Reading a Nanobody Interface, One Mutation at a Time

The target is an ASCH domain-containing protein from Vagococcus, and the sequence used here may be one domain of it. The binder is a nanobody. Every structure and every verdict below comes from computed models of the complex, not from a laboratory measurement.

Target sequence: MTDVIDLWEDFRATSDKSLPLDFTLLQFGNTKEMANDLANLVMTGEKTATSSLVPFNDYRNRKVSEVGDCYLLMGGNKECLAFLQITKTETCSFASITPQFAKEEGDGTFERWLEIHQAYYGHQMTLLGESLQPETKLHCEWFNVIHDLRN
Starting nanobody: QVQLVETGGGLVQTGGSLRLSCKASGRTISTYAMGWFRQAPGKERDFVAKISWDGSKTTYADSVKGRFTISRDNASNMVYLLMNNLKPEDTAVYYCAAGIFLRIGDGLEELYRYWGQGTQVTVSS

Structure prediction before any mutation:
């Protein structure tokens, strides 16, 4: 793996903006193929948001993003693609997700978003001994690419 | 870069207590995962304890649960390991470590990149 701390420090040193000291490494998706696909959607500007299941985050004691948090986006081969910065976060209910958010997450249509996430979040809730409900909370995050590392 | 210096090691009798300290410099530790590890002679380095960035969650190796307590003071850039009811098998060099977070899908893991030089803890019978 490339020394990602050097990449971050080099970017901070050349940026006119005040940036946080820390960042998190980020791979979308759990497989190499999904990671490549989702990363490509980010790099083309089609994916500008992501969501996660609040009860599952709580169970795993996962730190959720805050506005200003930075990520180093990796592809499925662990290549360094871009720095991202969180621009907005929101706690939403599953039932409140809109067609616009489905597009921003990169799934195209609300129908495809719903199909994928009913299956994915439904499975996660089953692992907790519960079921996915309309009022089940999601943590929604929006982000920008603030530096393209492919150059 | 963050630099880590451990203090508080020494010789103690079985059943005794020690408090290890780790002072960070160069960067504030509020941005890092923090943990303690140890290495006994002729053995690999073992996990001892880790603490979340805000101090709200702690994780311990089974061998030290109930006896050791990790804490952090982000304002003073310090991490601590309180070791009670020490046993001869706790004898080791203890290392403070700082890492970055790795997010894969819905998972979050720690990658420990920075290490102190260690402090010796010796527990005599």
């Amino acid at each position: 793996m490339t020394d990602v701390i050097d990449l971050w420090e080099d970017f901070r040193a050349t940026s006119d903006k005040s940036l946080p000291l820390d960042f998190t490494l980020l791979q979308f998706g759990n497989t190499k193929e999904m990671a490549n696909d989702l990363a490509n959607l980010v790099m083309t500007g089609e994916k500008t948001a992501t969501s996660s299941l609040v009860p599952f985050n709580d169970y795993r004691n996962r730190k959720v993003s805050e506005v200003g948090d930075c990520y180093l986006l990796m592809g499925g081969n662990k290549e360094c693609l871009a720095f991202l910065q969180i621009t907005k976060t929101e706690t939403c209910s599953f039932a409140s997700i809109t067609p616009q958010f489905a597009k921003e997450e990169g799934d195209g249509t609300f129908e495809r978003w719903l199909e994928i996430h009913q299956a994915y979040y439904g499975h996660q809730m089953t692992l907790l001994g519960e079921s996915l409900q309309p009022e089940t909370k999601l943590h929604c995050e929006w982000f920008n690419v603030i530096h393209d590392l492919r150059n | 870069q963050v630099q880590l210096v451990e203090t508080g090691g020494g010789l103690v009798q079985t059943g005794g207590s020690l408090r290890l300290s780790c002072k960070a410099s160069g960067r504030t530790i509020s941005t890092y995962a923090m943990g303690w590890f140890r290495q006994a002679p002729g053995k690999e380095r073992d996990f001892v304890a880790k603490i979340s960035w805000d101090g709200s969650k702690t994780t311990y190796a089974d061998s030290v649960k109930g006896r050791f307590t990790i804490s952090r003071d982000n304002a003073s850039n310090m991490v601590y390991l309180l070791m009670n009811n020490l046993k001869p098998e706790d004898t080791a060099v203890y290392y403070c470590a700082a890492g970055i977070f790795l997010r894969i899908g819905d998972g979050l893991e720690e990658l420990y990149r920075y290490w102190g030089q260690g402090t010796q803890v010796t527990v005599s019978s």

Residues are numbered sequentially along each chain, so the nanobody numbers may differ from standard antibody schemes.

The site on the target combines a strand, Leu25 to Gln27, with a nearby helix carrying Val4, Ile5, Asp6 and Glu9. Around them lie Asp3, Asp22, Arg62, Tyr71, Tyr120, Gln124 and Glu141, so greasy patches sit beside charged ones. In the starting model, the nanobody's CDR3 runs along the strand and pairs with it backbone to backbone. Its Arg103 forms a salt bridge with target Glu141, its Asp106 forms one with target Arg62, and Arg27 in CDR1 reaches target Glu9. This starting design is the first reference. Each step below tests mutations on the current reference.

1. Is the variant with K57S in CDR2 and L102I in CDR3 expected to keep, gain or lose binding to the target? It is likely to keep it, so the reference stands. Lys57 only grazes target Asn61, and Ser57 makes no lasting contact. Ile102 still packs on target Leu25 and adds Met74, while the nanobody's Trp53 loses its packing on Lys63. Swapping one greasy side chain for another of similar size probably explains why the strand contact survives.

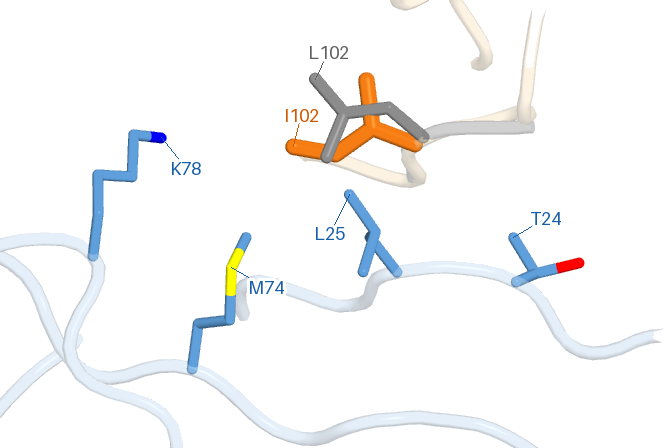
Close-up of L102I near target residues Thr24, Leu25, Met74 and Lys78, with the old side chain in gray, the new one in orange and the target's residues in blue. These views use one predicted model apiece and draw its polar contacts as dashes; the text counts only contacts that most of the models share.

2. Does the variant with W53Q in CDR2 and R103Y in CDR3 bind the target more tightly than the reference does? No, it is predicted to bind about as tightly, and the reference is unchanged. Trp53 gives up its packing on target Lys63, and Gln53 finds no lasting partner. Tyr103 loses the salt bridge with Glu141 but packs on Thr24 and Arg62, and the pose shifts. It also keeps the backbone hydrogen bonds to Leu25 and Gln27, which may be what holds this variant level.

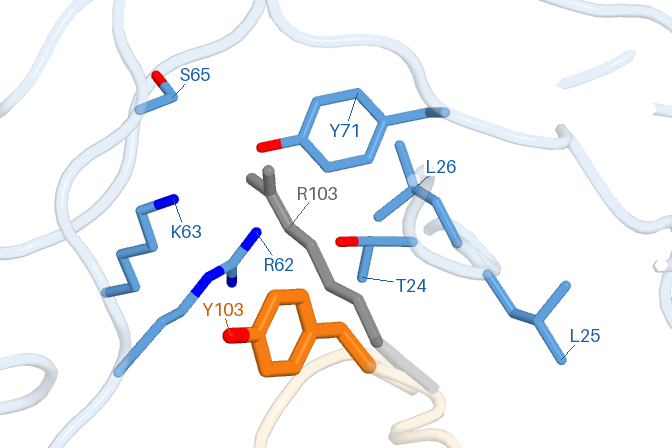
Close-up of R103Y near target residues Thr24, Leu25, Leu26, Arg62, Lys63, Ser65 and Tyr71.

3. In terms of binding, is I100G, in CDR3, an improvement or a regression over the reference? The models predict a regression, and the mutation is not carried forward. In the reference, Ile100 lightly touches target Val4, Ile5 and Leu25, all greasy residues. With Gly100 the modelled complex has no dependable arrangement. Glycine has no side chain to offer that patch, which is a plausible reason for the decline.

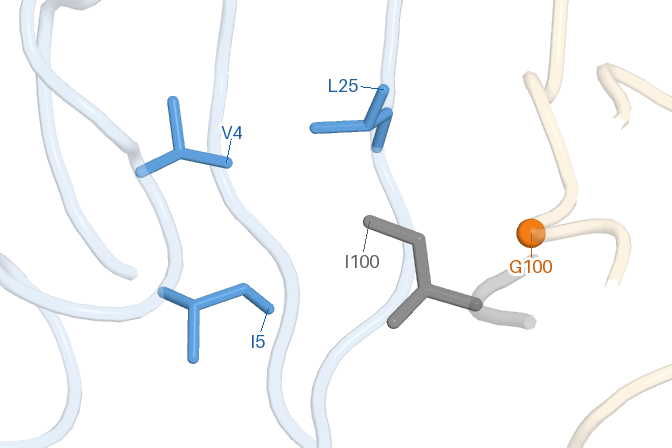
Close-up of I100G near target residues Val4, Ile5 and Leu25.

4. Might the variant with F101T and G105Y, both in CDR3, be expected to bind the target more poorly? Yes, poorer binding is expected, and the reference stays. Phe101 and Gly105 each pair through the backbone with the target strand, at Leu25 and Gln27 respectively. With both changed, the model no longer places the nanobody reliably. A bulky tyrosine where glycine sat may crowd the strand, but the two mutations came together, so neither can be blamed alone.

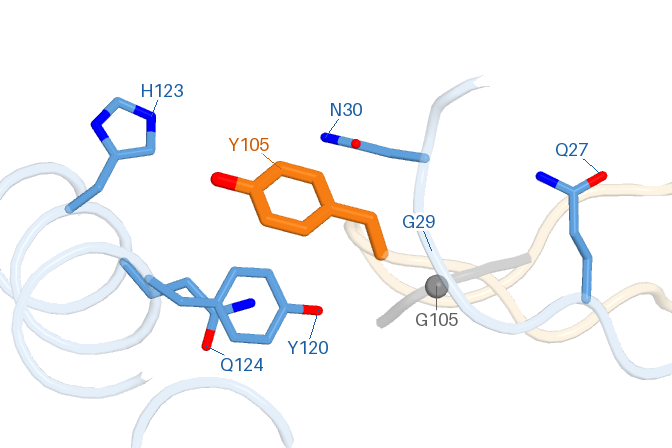
Close-up of G105Y near target residues Gln27, Gly29, Asn30, Tyr120, His123 and Gln124.

5. Suppose we are tempted to drop D106N, in CDR3, from the panel. Would that mean missing a better binder? No, it is predicted to bind about the same, and Asp106 remains in the reference. Asp106 forms a salt bridge with target Arg62, hydrogen bonds to Tyr120 and Gln124, and packs on Tyr120. Asn106 has no charge and loses the salt bridge, but it keeps the hydrogen bond to Gln124 and packs on Ser52 and Phe56. Similar size and retained polarity probably soften the loss.

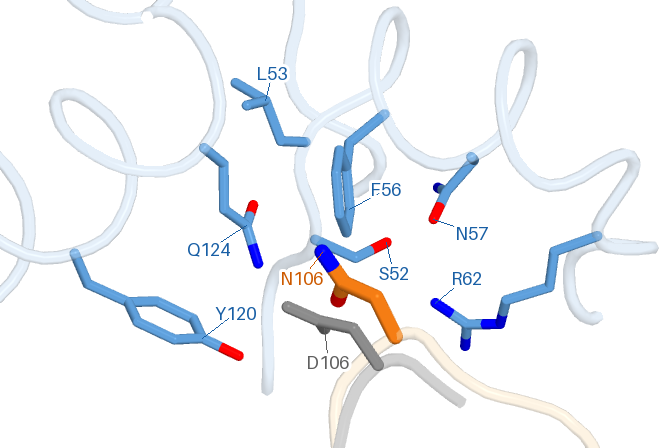
Close-up of D106N near target residues Ser52, Leu53, Phe56, Asn57, Arg62, Tyr120 and Gln124.

6. How would you characterise the impact of I100S, in CDR3, on the bound state? The bound state is predicted to be destabilised, so Ile100 stays. This is the position that grazes target Val4, Ile5 and Leu25, and with Ser100 the model again fails to settle on a trustworthy pose. Serine is small and polar, a likely mismatch for greasy neighbours.

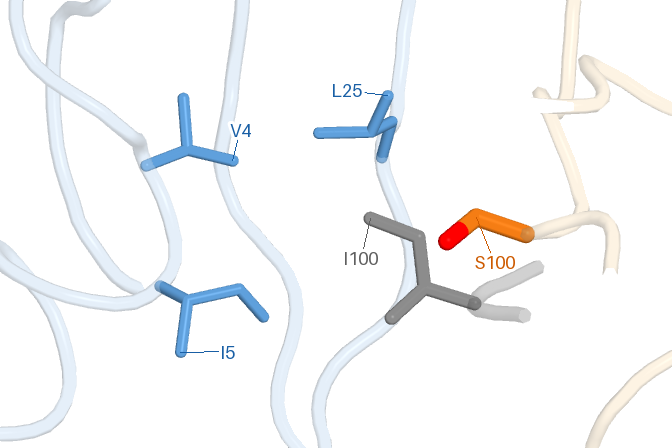
Close-up of I100S near target residues Val4, Ile5 and Leu25.

7. Is the D106Y variant, changed in CDR3, expected to keep, gain or lose binding to the target? It is likely to lose binding, and the reference does not move. Asp106 is the residue that bridges to target Arg62 and hydrogen bonds to Tyr120 and Gln124. Tyr106 leaves the complex without a reliable pose. Tyrosine is much larger and lacks the negative charge, so it probably cannot stand in for aspartate here.

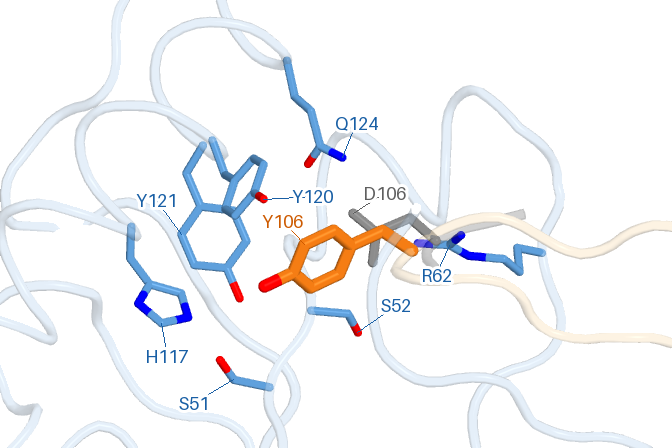
Close-up of D106Y near target residues Ser51, Ser52, Arg62, His117, Tyr120, Tyr121 and Gln124.

8. Does the variant with L102I and G105L, both in CDR3, bind the target more tightly than the reference? No, it is predicted to bind less tightly, and neither mutation is kept. Leu102 packs on target Leu25, and Gly105 pairs with Gln27 through the backbone, but the double mutant gives no dependable model. L102I was tolerated alongside K57S in step 1, so suspicion falls on the bulkier residue at 105, though this step does not isolate it.

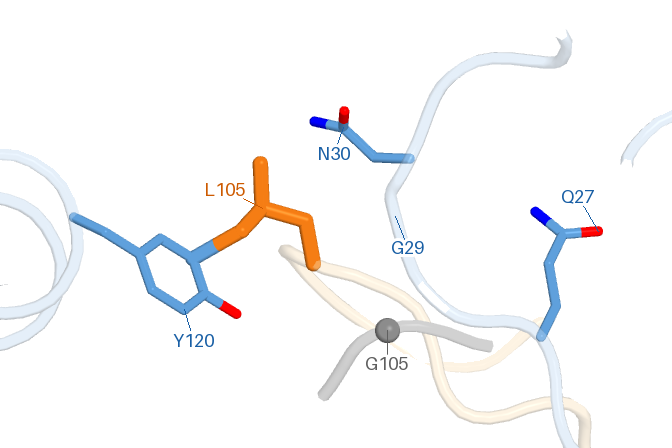
Close-up of G105L near target residues Gln27, Gly29, Asn30 and Tyr120.

9. In terms of binding, is the variant with G105I and L108G, both in CDR3, an improvement or a regression? A regression is predicted, and the reference is retained. Gly105 pairs with the backbone of target Gln27, while Leu108 has no lasting contact with the target. The altered loop yields no convincing pose. Added bulk at 105 may again be the trouble, but glycine at 108 could also loosen the loop, and the two effects cannot be separated.

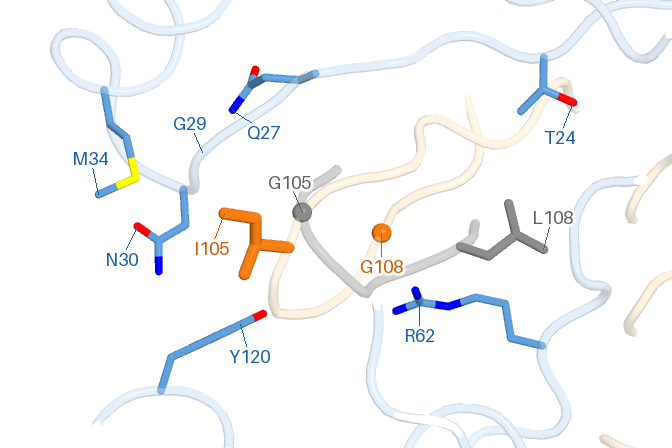
Close-up of G105I and L108G near target residues Thr24, Gln27, Gly29, Asn30, Met34, Arg62 and Tyr120.

10. Might D106L, in CDR3, be expected to bind the target more poorly? Yes, poorer binding is predicted, and Asp106 stays. Leucine is not far from aspartate in size, but it can neither form the salt bridge with target Arg62 nor hydrogen bond through its side chain to Tyr120 and Gln124. The model finds no dependable pose. Set beside the tolerated D106N, this suggests that polarity matters at this position.

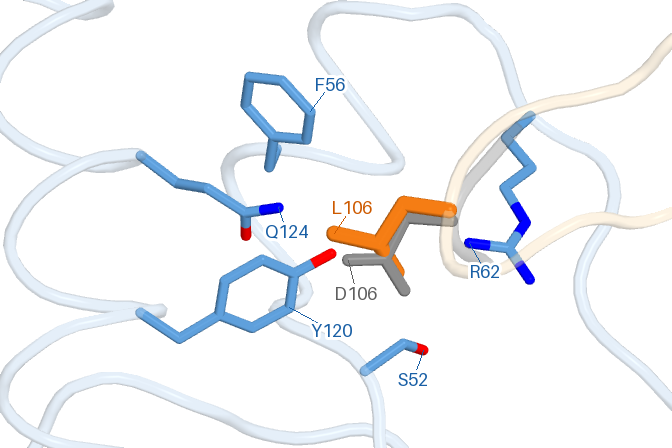
Close-up of D106L near target residues Ser52, Phe56, Arg62, Tyr120 and Gln124.

11. If R103P, in CDR3, were dropped from the panel, would a better binder be missed? No, binding is predicted to decline, so the reference keeps Arg103. That arginine pairs through its backbone with target Leu25 and Gln27, and its side chain reaches Ser65, Tyr71 and Glu141. With Pro103 the pose is no longer reliable. Proline's backbone is poorly suited to strand pairing, a likely reason that it fails where tyrosine was tolerated in step 2.

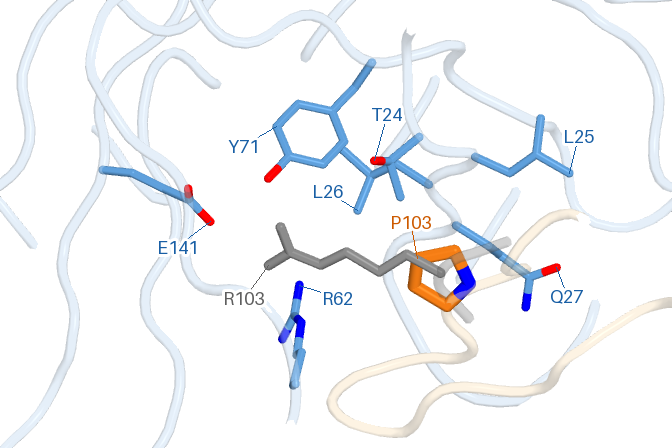
Close-up of R103P near target residues Thr24, Leu25, Leu26, Gln27, Arg62, Tyr71 and Glu141.

12. How would you characterise the impact of R27G, in CDR1, on the bound state? It is predicted to be destabilised, and Arg27 remains. In the reference, Arg27 packs on target Glu9 and forms a salt bridge with it. Gly27 has neither charge nor reach, and the modelled pose becomes untrustworthy. Loss of that charge pairing is the probable cause.

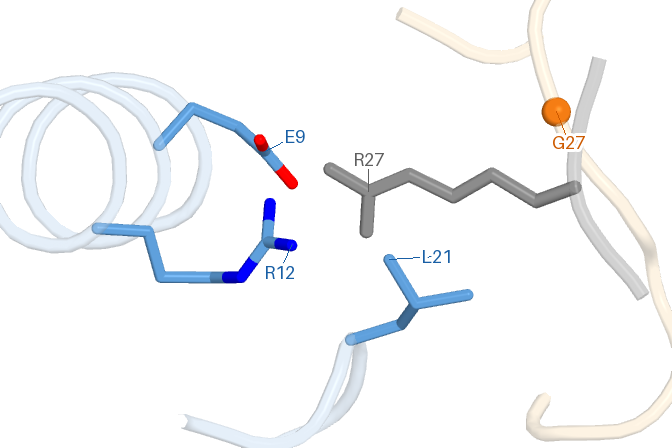
Close-up of R27G near target residues Glu9, Arg12 and Leu21.

13. Is the variant with T31R in CDR1 and L102I in CDR3 expected to keep, gain or lose binding? It is likely to gain binding, and both mutations enter the reference. Thr31 only packs on target Asp22. Arg31 forms a salt bridge with Asp22, packs on Leu21 and hydrogen bonds to its backbone. Ile102 packs on Leu25 and Lys78, and the nanobody's Arg27 now bridges to Asp6. A positive charge facing an acidic residue is a sensible reason for the gain, though the pair was tested together.

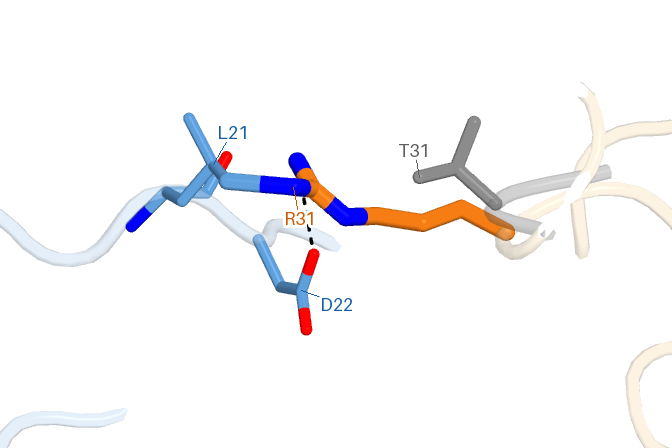
Close-up of T31R near target residues Leu21 and Asp22, with the old binder laid onto the new pose.

14. Does the variant with Y32L in CDR1 and R113L in CDR3 bind more tightly than the new reference? Yes, more tightly by prediction, and both mutations are carried forward. Tyr32 packs on target Ile5, whereas Leu32 only brushes it. Arg113 skims Met1, Thr2 and Val4, while Leu113 lies lightly against Val4 and Ile5. The nanobody's Tyr114 gains packing on Ile5, though Arg31 loses its hydrogen bond to Leu21. Leucine at 113 may suit this greasy patch better than a charge, but the shares of the two mutations are unknown.

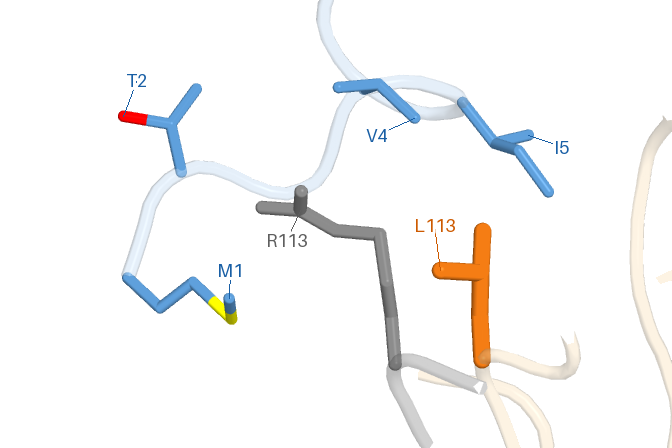
Close-up of R113L near target residues Met1, Thr2, Val4 and Ile5.

15. In terms of binding, is F101L, in CDR3, an improvement or a regression over the reference? An improvement is predicted, and Leu101 joins the reference. The backbone hydrogen bonds with target Leu25 are the same before and after. What changes is nearby, where the nanobody's Leu111 now packs on Leu25. The smaller side chain may let the loop settle more closely, but that is only an inference.

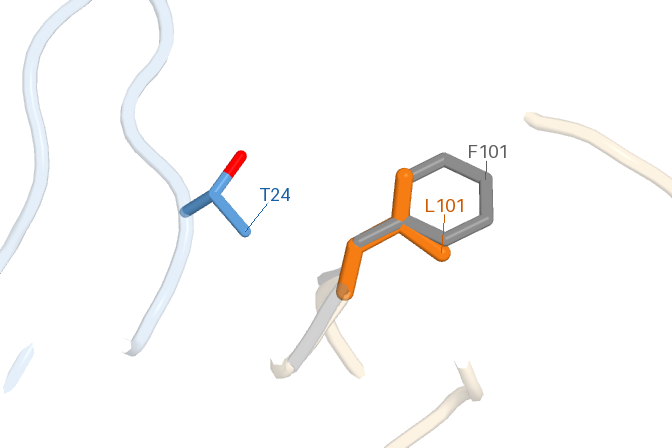
Close-up of F101L near target residue Thr24.

16. Might L111M, in CDR3, be expected to bind the target more poorly? No, it is predicted to bind better, and Met111 is carried forward. Leu111 packs on target Leu25, and so does Met111. Both side chains are greasy and similar in size, and the listed contacts do not explain the gain.

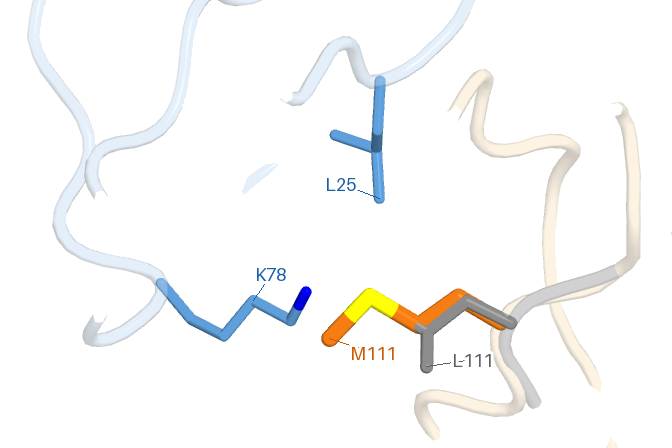
Close-up of L111M near target residues Leu25 and Lys78.

The reference after this step is the best design overall, and it is predicted to be far better than the starting nanobody. It carries T31R, Y32L, F101L, L102I, L111M and R113L.

Final nanobody: QVQLVETGGGLVQTGGSLRLSCKASGRTISRLAMGWFRQAPGKERDFVAKISWDGSKTTYADSVKGRFTISRDNASNMVYLLMNNLKPEDTAVYYCAAGILIRIGDGLEEMYLYWGQGTQVTVSS

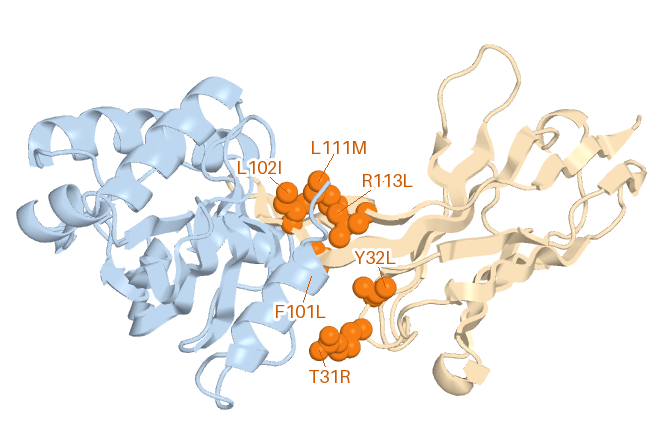
The whole final complex, with the target in pale blue, the binder in pale orange and the side chains that differ from the start as orange spheres.

What does this target want from a binder? The predictions favor a CDR3 that pairs with the target strand from Leu25 to Gln27 through the backbone of residues 101, 103 and 105. Position 103 should avoid proline. Arginine there also reaches Glu141, yet tyrosine held level when paired with W53Q, so the charge looks helpful rather than essential. Position 105 is best left as glycine. Tyrosine, leucine and isoleucine all accompanied losses, though always alongside another mutation.

Greasy side chains suit the binder positions near Val4, Ile5 and Leu25. Isoleucine at 100 outperforms glycine and serine, leucine at 101 improves on phenylalanine, and isoleucine at 102 is at least tolerated. Methionine at 111 is favored for reasons the contacts leave open, and leucine at 113 came with a gain shared with Y32L.

Charge belongs where the target offers its opposite. Arginine at 27 faces the acidic Asp6 and Glu9, and arginine at 31 faces Glu9 and Asp22, although its benefit was seen only together with L102I. At 106, near Arg62, Tyr120 and Gln124, a compact polar residue is needed. Aspartate serves and asparagine holds level, while leucine and tyrosine are best avoided.